Engineer: A phenylalanine on a loop is the only aromatic residue at this site on our target, a STAS domain-containing protein from Pseudokineococcus.

The target sequence is: MDGTPRGHDVERPAGRVQALPDERLLVLEGDVDLSAVETFDRSTSDDLAWVRSIDVSGVSFVDTQGLGLLLRVAAPRGRDAPTDRPALLGASPQVQQLLEMLGVDALFEMRAVPGDDGAAADELRPPA

The starting design, a 64-residue minibinder, is: SPEERRLLRQLYRLGGRPGKEEEFSRVLSKNVSEELRKEIIEAMRKIKEKYPEEFEEFEKEEQQ

Co-folded model of the target and the binder:
């Protein structure tokens, strides 16, 4: 039985940032906002150099705090060491275009989720 | 187009809201260099100049 309101937006669970240090991975889910980022910051050291990949396949949108977290991972390494860019996994075309319009897409290595990467995703080549 | 409008709404929510520009800038300053922060803020400013009617509509919708 589903008692959710009909005709209204279905609420998603609150956004979350999950650290998986053994995989050198951050997983972002849902609507990553200030609350999600602050919870992550309280539970994780400020040093994010260990992060190699960020999975955003479960993200519906990126607000200012989520963007700040992505950039905190990528910005220190991307301008000085382009071969060490973190992978951004499963970013929707809308998220990719948002990063492109802000001029920060080159800080990431864009990767599609395996098995869902269709040929169209490959036409967005990374900047040289 | 519907996809372009959705993208512009996301940009509006990030740093295009009236009265929220200082928070956007502050979050960037905690996470990136001053030079990159200025580049991002300039990119946002140019987007707002290019799509002023869309941003005005988003503000109006949000206040309902």
């Amino acid at each position: 039985m589903d008692g959710t309101p009909r005709g209204h937006d279905v609420e998603r669970p609150a956004g979350r940032v999950q650290a998986l240090p053994d995989e050198r991975l951050l997983v972002l889910e849902g609507d990553v906002d200030l609350s999600a980022v602050e919870t992550f910051d309280r539970s994780t050291s400020d040093d994010l150099a260990w992060v190699r990949s960020i999975d955003v396949s479960g993200v519906s949108f990126v607000d200012t705090q989520g963007l700040g977290l992505l950039l905190r991972v990528a910005a220190p390494r991307g301008r000085d060491a382009p071969t060490d860019r973190p992978a951004l996994l499963g970013a929707s075309p809308q998220v990719q275009q948002l990063l492109e319009m802000l001029g920060v897409d080159a800080l990431f290595e864009m990767r599609a989720v395996p098995g869902d990467d269709g040929a169209a995703a490959d036409e967005l080549r990374p900047p040289a | 187009s519907p996809e372009e409008r959705r993208l512009l709404r996301q940009l509006y929510r990030l740093g295009g809201r009236p009265g929220k520009e200082e928070e956007f800038s502050r979050v960037l300053s905690k996470n990136v260099s001053e030079e990159l922060r200025k580049e991002i803020i300039e990119a946002m400013r140019k987007i707002k100049e290019k799509y002023p009617e869309e941003f005005e509509e988003f503000e109006k919708e949000e206040q309902q």

Analyst: Every structure and binding outcome here is a computed prediction, with no measurement behind it.

Engineer: The first mutant combines p.Arg6Trp and p.Leu36Val. Binder Arg6, in helix 1, rests against target Gln94, while Leu36, in helix 3, grazes target Ala75, Arg79, Val104 and Leu107. Would it outcompete the starting design?

Analyst: No, it is predicted to lose, so the start remains the running best. Trp6 still meets Gln94, but Val36 has no lasting contact. The shorter side chain may fall out of reach, though either substitution could be responsible.

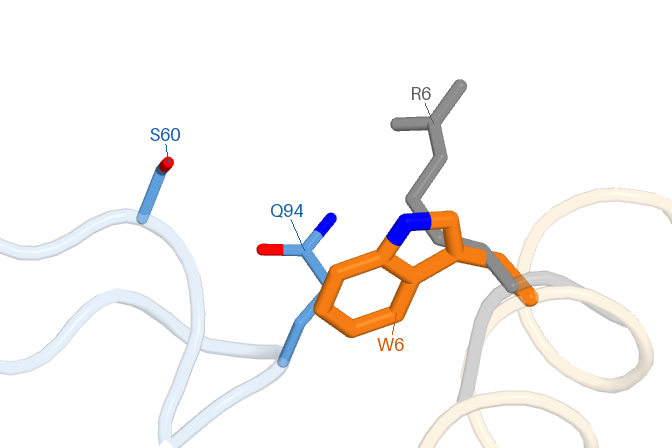
Binder p.Arg6Trp beside target Ser60 and Gln94, with the old side chain gray, the new one orange and target residues blue. The close-ups each come from a single predicted structure, whose polar contacts are dashed; the text goes by what most predictions agree on, which may be fewer bonds.

Engineer: Binder Glu42, in helix 3, has no stable contact with the target. Does p.Glu42Ser raise binding?

Analyst: It doesn't; predicted binding is flat, and Glu42 stays. Serine doesn't engage the target either, which probably explains the result.

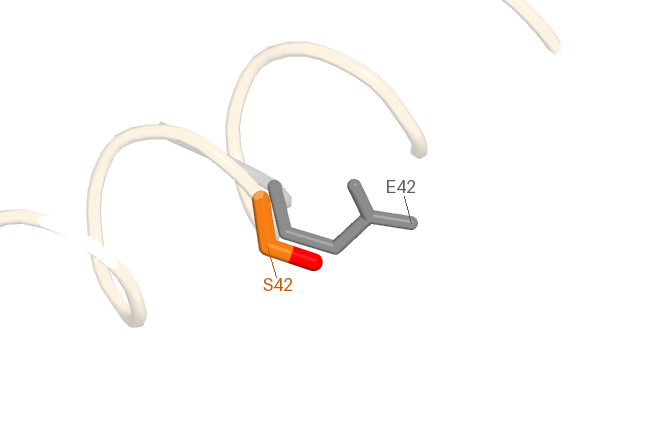
Binder p.Glu42Ser, with no target residue near enough to draw.

Engineer: Binder Leu7, in helix 1, lies against target Gln97, Leu98 and Met101, and Ile40, in helix 3, against target Val104. How would you classify p.Leu7Ala with p.Ile40Ala?

Analyst: Detrimental to predicted affinity, so both are dropped. Ala7 retains only Gln97, and Ala40 just brushes target Leu102. The binder's Leu8, Gln10 and Phe24 gain contacts, while its Leu14 loses target Leu67. Reduced hydrophobic burial is the likely cost, but this pair cannot show which position matters.

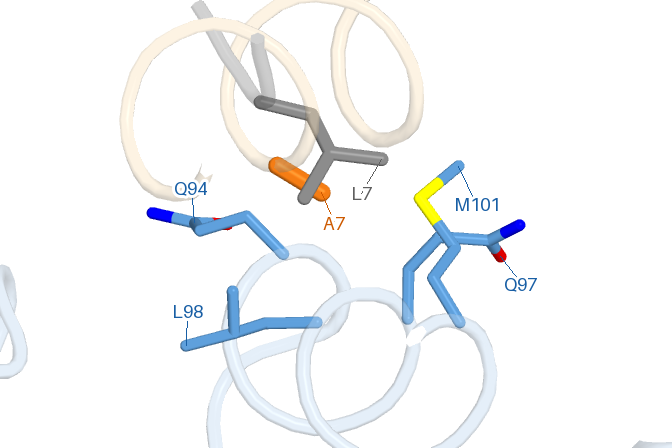
Binder p.Leu7Ala with target Gln94, Gln97, Leu98 and Met101.

Engineer: Binder Glu39, in helix 3, forms a salt bridge with target Arg79. Would p.Glu39Asp outcompete the running best?

Analyst: Plausibly not; they are modelled as evenly matched, and Glu39 stays. Aspartate keeps the bridge, suggesting that the flexible arginine can accommodate a shorter acid.

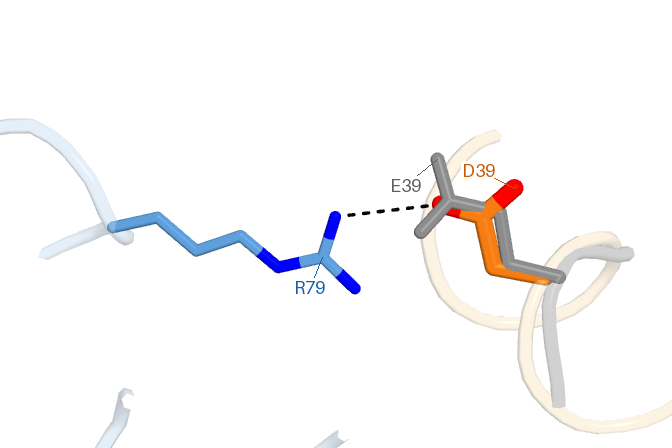
Binder p.Glu39Asp with target Arg79.

Engineer: Take p.Leu7Gly with p.Leu36Phe, replacing the leucine against target Gln97, Leu98 and Met101 and the one skimming the patch around target Val104. Say whether that raises binding.

Analyst: It doesn't; it lowers predicted binding, and neither is kept. Phe36 settles against target Ala75, Arg79, Val104 and Leu107, but Gly7 hardly reaches the target. Binder Leu8 picks up Met101, and binder Gln10 hydrogen-bonds to the backbone of target Val62. Glycine may cost both packing and helix stability, although the phenylalanine could also contribute.

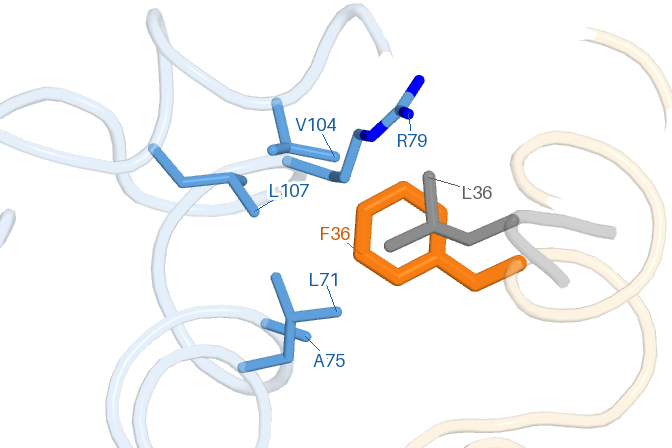
Binder p.Leu36Phe with target Leu71, Ala75, Arg79, Val104 and Leu107.

Engineer: Classify p.Leu7Ala alone, trimming that same contact with target Gln97, Leu98 and Met101: enhancing, neutral or detrimental?

Analyst: Neutral in the prediction, so Leu7 stays. Ala7 holds Gln97 and Met101, and binder Leu8 also reaches Met101, perhaps compensating. The earlier double alanine loss therefore points to p.Ile40Ala, alone or in combination.

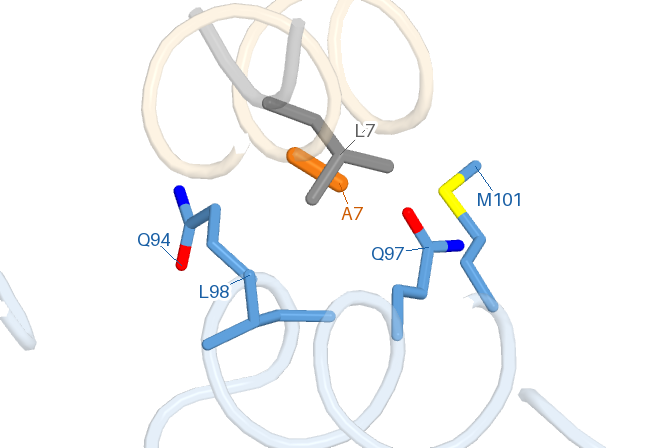
Binder p.Leu7Ala beside target Gln94, Gln97, Leu98 and Met101.

Engineer: Now p.Leu7Phe with p.Leu36Ser, enlarging the residue against target Leu98 and Met101 and shrinking the one loosely touching target Val104 and Leu107. Would this mutant beat the running best?

Analyst: No, it is predicted to lose heavily and is discarded. No reliable bound arrangement emerges, so contacts cannot explain it. Crowding at position 7 or a polar group facing hydrophobic surface at 36 are possibilities.

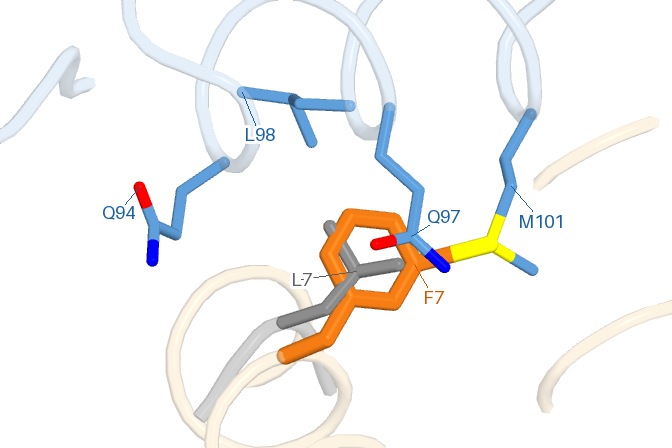
Binder p.Leu7Phe with target Gln94, Gln97, Leu98 and Met101.

Engineer: Binder Gln10, in helix 1, leans on the target's loop phenylalanine, Phe61. Val32, in a binder loop, touches target Leu71. Do p.Gln10Glu and p.Val32Met raise binding?

Analyst: They don't; predicted binding falls sharply, and neither is retained. The binder cannot be placed with confidence. Burying a charge near Phe61 could be costly, or methionine could be too long, but both are guesses.

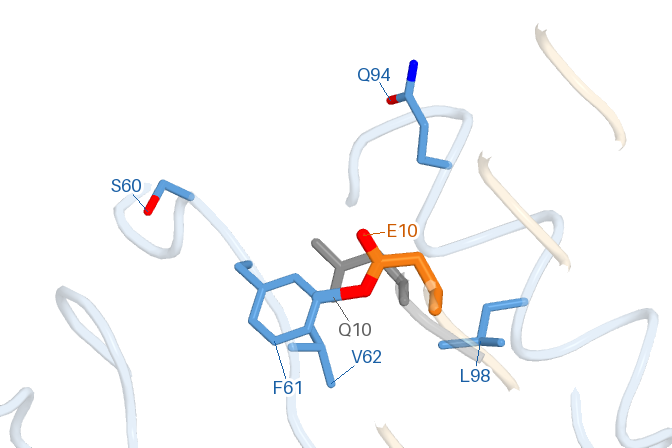
Binder p.Gln10Glu with target Ser60, Phe61, Val62, Gln94 and Leu98.

Engineer: What is the effect of p.Gln10Asn, which shortens the amide side chain resting on target Phe61?

Analyst: Enhancing, by prediction, and this becomes the running best. Asn10 keeps Phe61, adds target Leu98 and hydrogen-bonds to the backbone of target Val62. Loops often leave backbone groups available for bonding, and the shorter amide seems well placed to use one.

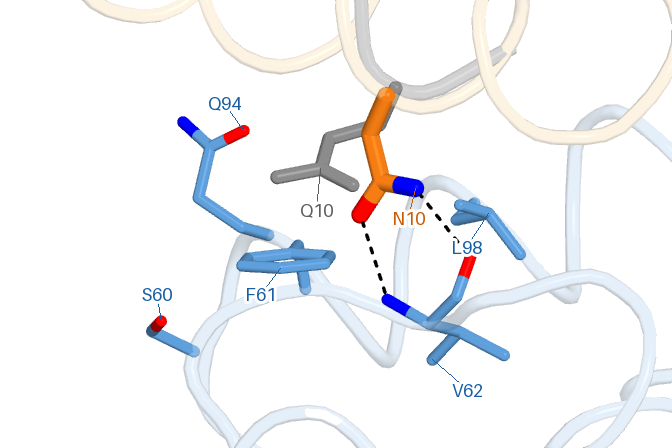
Binder p.Gln10Asn with target Ser60, Phe61, Val62, Gln94 and Leu98.

Engineer: Binder Leu11, in helix 1, nestles among target Leu98, Met101 and Leu102, while Ile40 meets target Val104. Would p.Leu11Tyr with p.Ile40Tyr outcompete the running best?

Analyst: No, it is expected to lose by a wide margin, so both are dropped. There is no trustworthy complex to inspect. Bulky rings with polar hydroxyls may fit this hydrophobic surface poorly, though neither substitution is isolated.

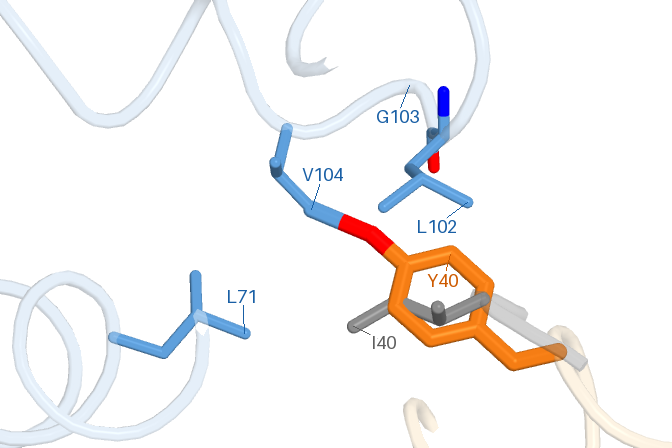
Binder p.Ile40Tyr with target Leu71, Leu102, Gly103 and Val104.

Engineer: Binder Leu14, in helix 1, contacts target Asp63, Thr64, Leu67 and Leu98, and its backbone hydrogen-bonds to Thr64. Say whether p.Leu14Phe raises binding.

Analyst: It doesn't; it greatly lowers predicted binding, and Leu14 stays. Phe14 keeps those interactions and adds target Val62, but binder Asn10 loses Leu98 and binder Phe24 loses Leu67. The ring may make room for itself at its neighbours' expense.

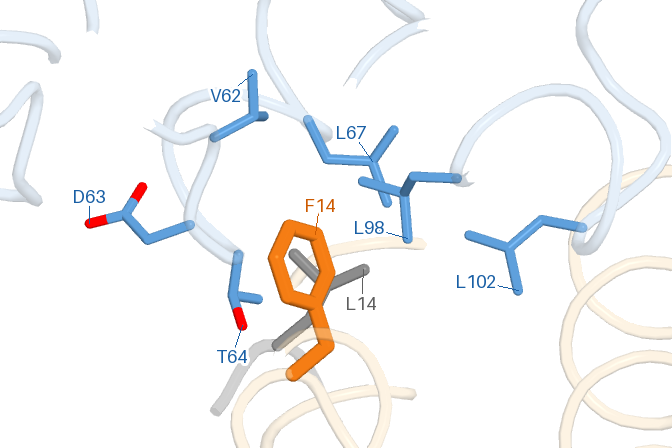
Binder p.Leu14Phe with target Val62, Asp63, Thr64, Leu67, Leu98 and Leu102.

Engineer: Early in helix 1, binder Glu3 only grazes target Gln94, and Glu4 has no regular target partner. Classify p.Glu3Asn with p.Glu4Arg.

Analyst: Enhancing for computed affinity, and both join Asn10 in the running best. The backbone of Asn3 hydrogen-bonds to Gln94, while Arg4 makes no lasting contact. The bond or the shift in charge may help; the credit cannot be divided.

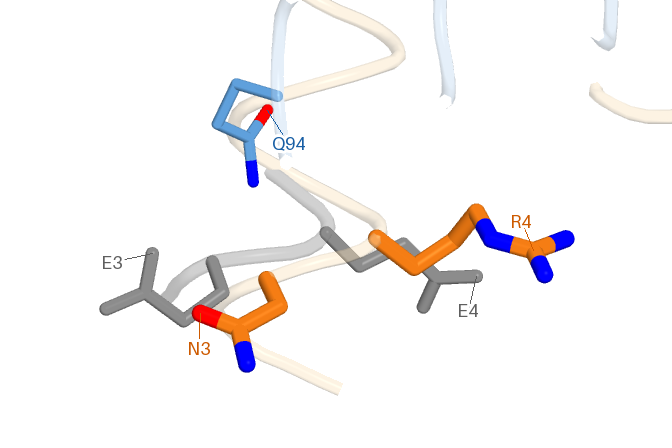
Binder p.Glu3Asn and p.Glu4Arg with target Gln94.

Engineer: Binder Asn31, in helix 2, sits against target Gly68 and Arg72, hydrogen-bonding to the arginine. Neighbouring Val32 now touches target Leu71 and Ala75. Would p.Asn31Asp with p.Val32His outcompete the running best?

Analyst: No, it is predicted to fall far behind, and neither is kept. Asp31 scarcely reaches Arg72, and His32 has no stable contact. Binder Lys30 comes close to Arg72, like charge against like charge. The binder's Leu28 and Leu36 gain packing, while its Arg6 and Phe24 lose some. The pair apparently unseats this stretch, so an acid near an arginine does not guarantee a salt bridge.

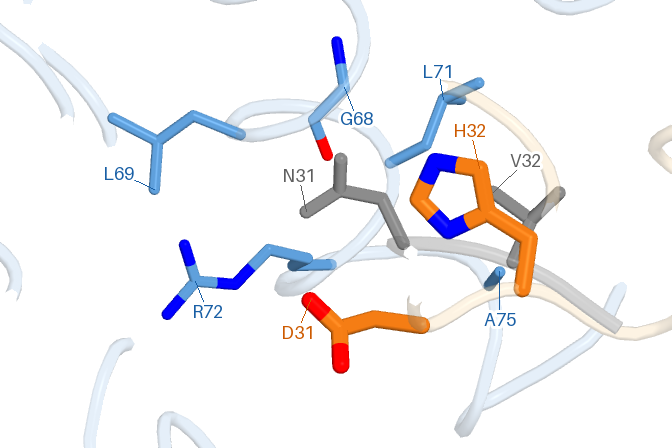
Binder p.Asn31Asp and p.Val32His with target Gly68, Leu69, Leu71, Arg72 and Ala75.

Engineer: Binder Asn3 has its backbone bond to target Gln94, and Glu23, in helix 2, has no persistent target contact. Do p.Asn3Leu and p.Glu23Tyr raise binding?

Analyst: They do in the prediction, and both enter the running best. Leu3 lies against target Pro93 and Gln94, while Tyr23 covers target Thr64 and hydrogen-bonds to target Gln65. Binder Asn10 gains a hydrogen bond to Gln94, although the binder's Arg6, Leu14 and Phe24 give up some packing. Both new side chains plausibly extend the interface, and either could drive the gain.

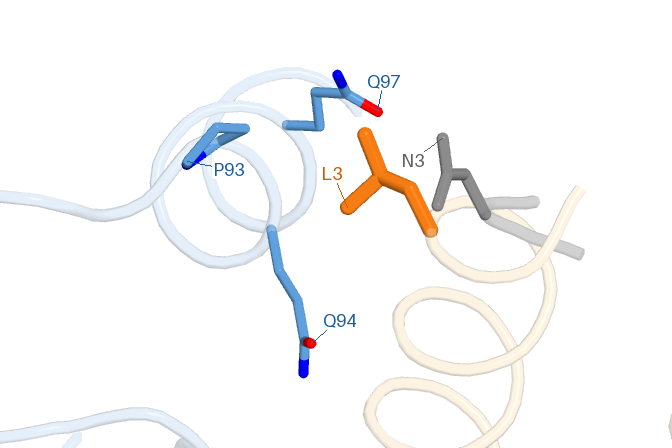
Binder p.Asn3Leu with target Pro93, Gln94 and Gln97.

Engineer: Classify p.Tyr23Ser with p.Gln64Lys. Binder Tyr23 engages target Thr64 and Gln65, while the binder's own terminal Gln64 has no settled target partner.

Analyst: Detrimental to modelled affinity, so both are dropped. Neither new residue holds the target, though binder Phe24 regains Thr64. Losing the tyrosine's ring and hydrogen bond is the likelier cause, but an effect of the lysine isn't excluded.

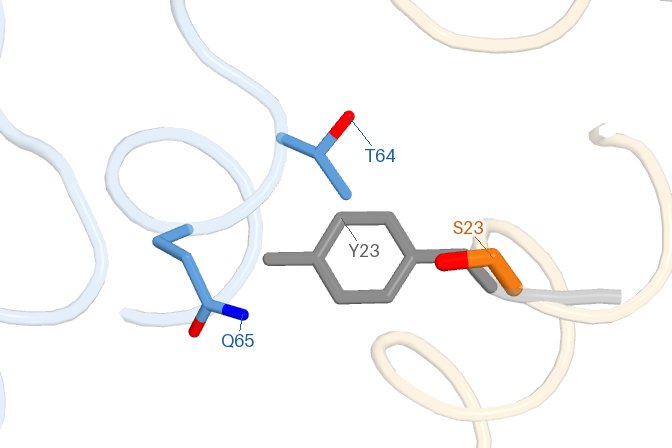
Binder p.Tyr23Ser with target Thr64 and Gln65.

Engineer: Binder Leu14 now touches target Asp63, Thr64 and Leu98, and Leu36 still skims target Ala75, Arg79, Val104 and Leu107. Would p.Leu14Ala with p.Leu36Trp outcompete the running best?

Analyst: No, it is predicted to lose, and neither is kept. Trp36 lies firmly on that patch, but Ala14 offers only a backbone hydrogen bond to Thr64. Binder Asn10 loses packing against target Val62, and contacts around target Gln94 shift. The space left at position 14 may outweigh anything tryptophan adds, though their effects aren't separated.

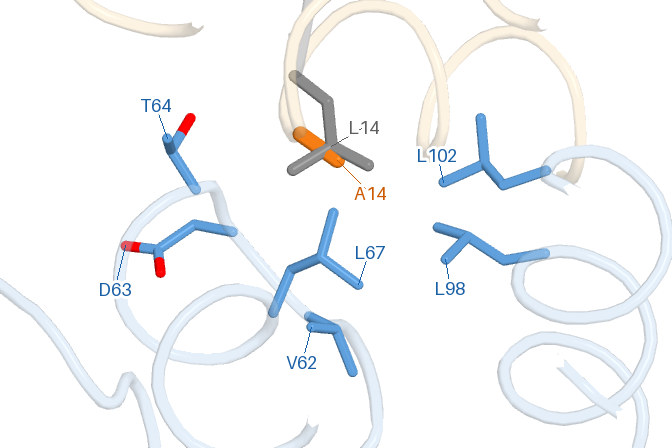
Binder p.Leu14Ala with target Val62, Asp63, Thr64, Leu67, Leu98 and Leu102.

Engineer: Which design is best overall?

Analyst: The one carrying p.Glu3Leu, p.Glu4Arg, p.Gln10Asn and p.Glu23Tyr relative to the start. It is predicted to bind far better than the starting design, with a confidently modelled interface.

Its sequence is: SPLRRRLLRNLYRLGGRPGKEEYFSRVLSKNVSEELRKEIIEAMRKIKEKYPEEFEEFEKEEQQ

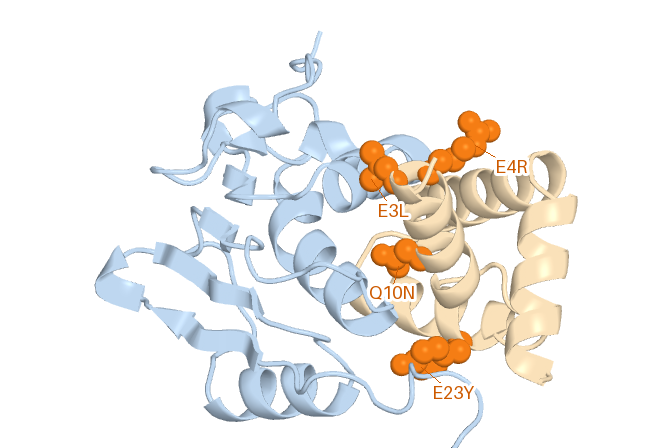
The final complex, with the target pale blue, the binder pale orange and side chains that differ from the start as orange spheres.

Engineer: What does this target want from a binder?

Analyst: The predictions favor medium-sized aliphatic side chains at the centre: binder Leu11, Leu14 and Ile40 over the surface formed by target Leu98, Met101, Leu102 and Val104. Binder position 7 tolerates alanine as well as leucine. The clearest single gain is a short, neutral amide at binder position 10, beside target Phe61 and bonded to the Val62 backbone.

Around that centre, they favor binder Leu3 against target Pro93 together with binder Tyr23 at target Thr64 and Gln65. They also favor keeping binder Asn31 and Val32 against target Arg72 and Leu71, and accept either acid at binder position 39 opposite target Arg79.

They argue most directly against phenylalanine at binder position 14. On the weaker evidence of paired substitutions, they also disfavor shrinking binder positions 14, 23 or 40, glycine or phenylalanine at 7, tyrosines at 11 and 40, and acids at 10 or 31 alongside a larger residue at 32. Aromatics at binder position 36 add contacts, but appear only in pairs with weaker predicted binding, so their own value remains open.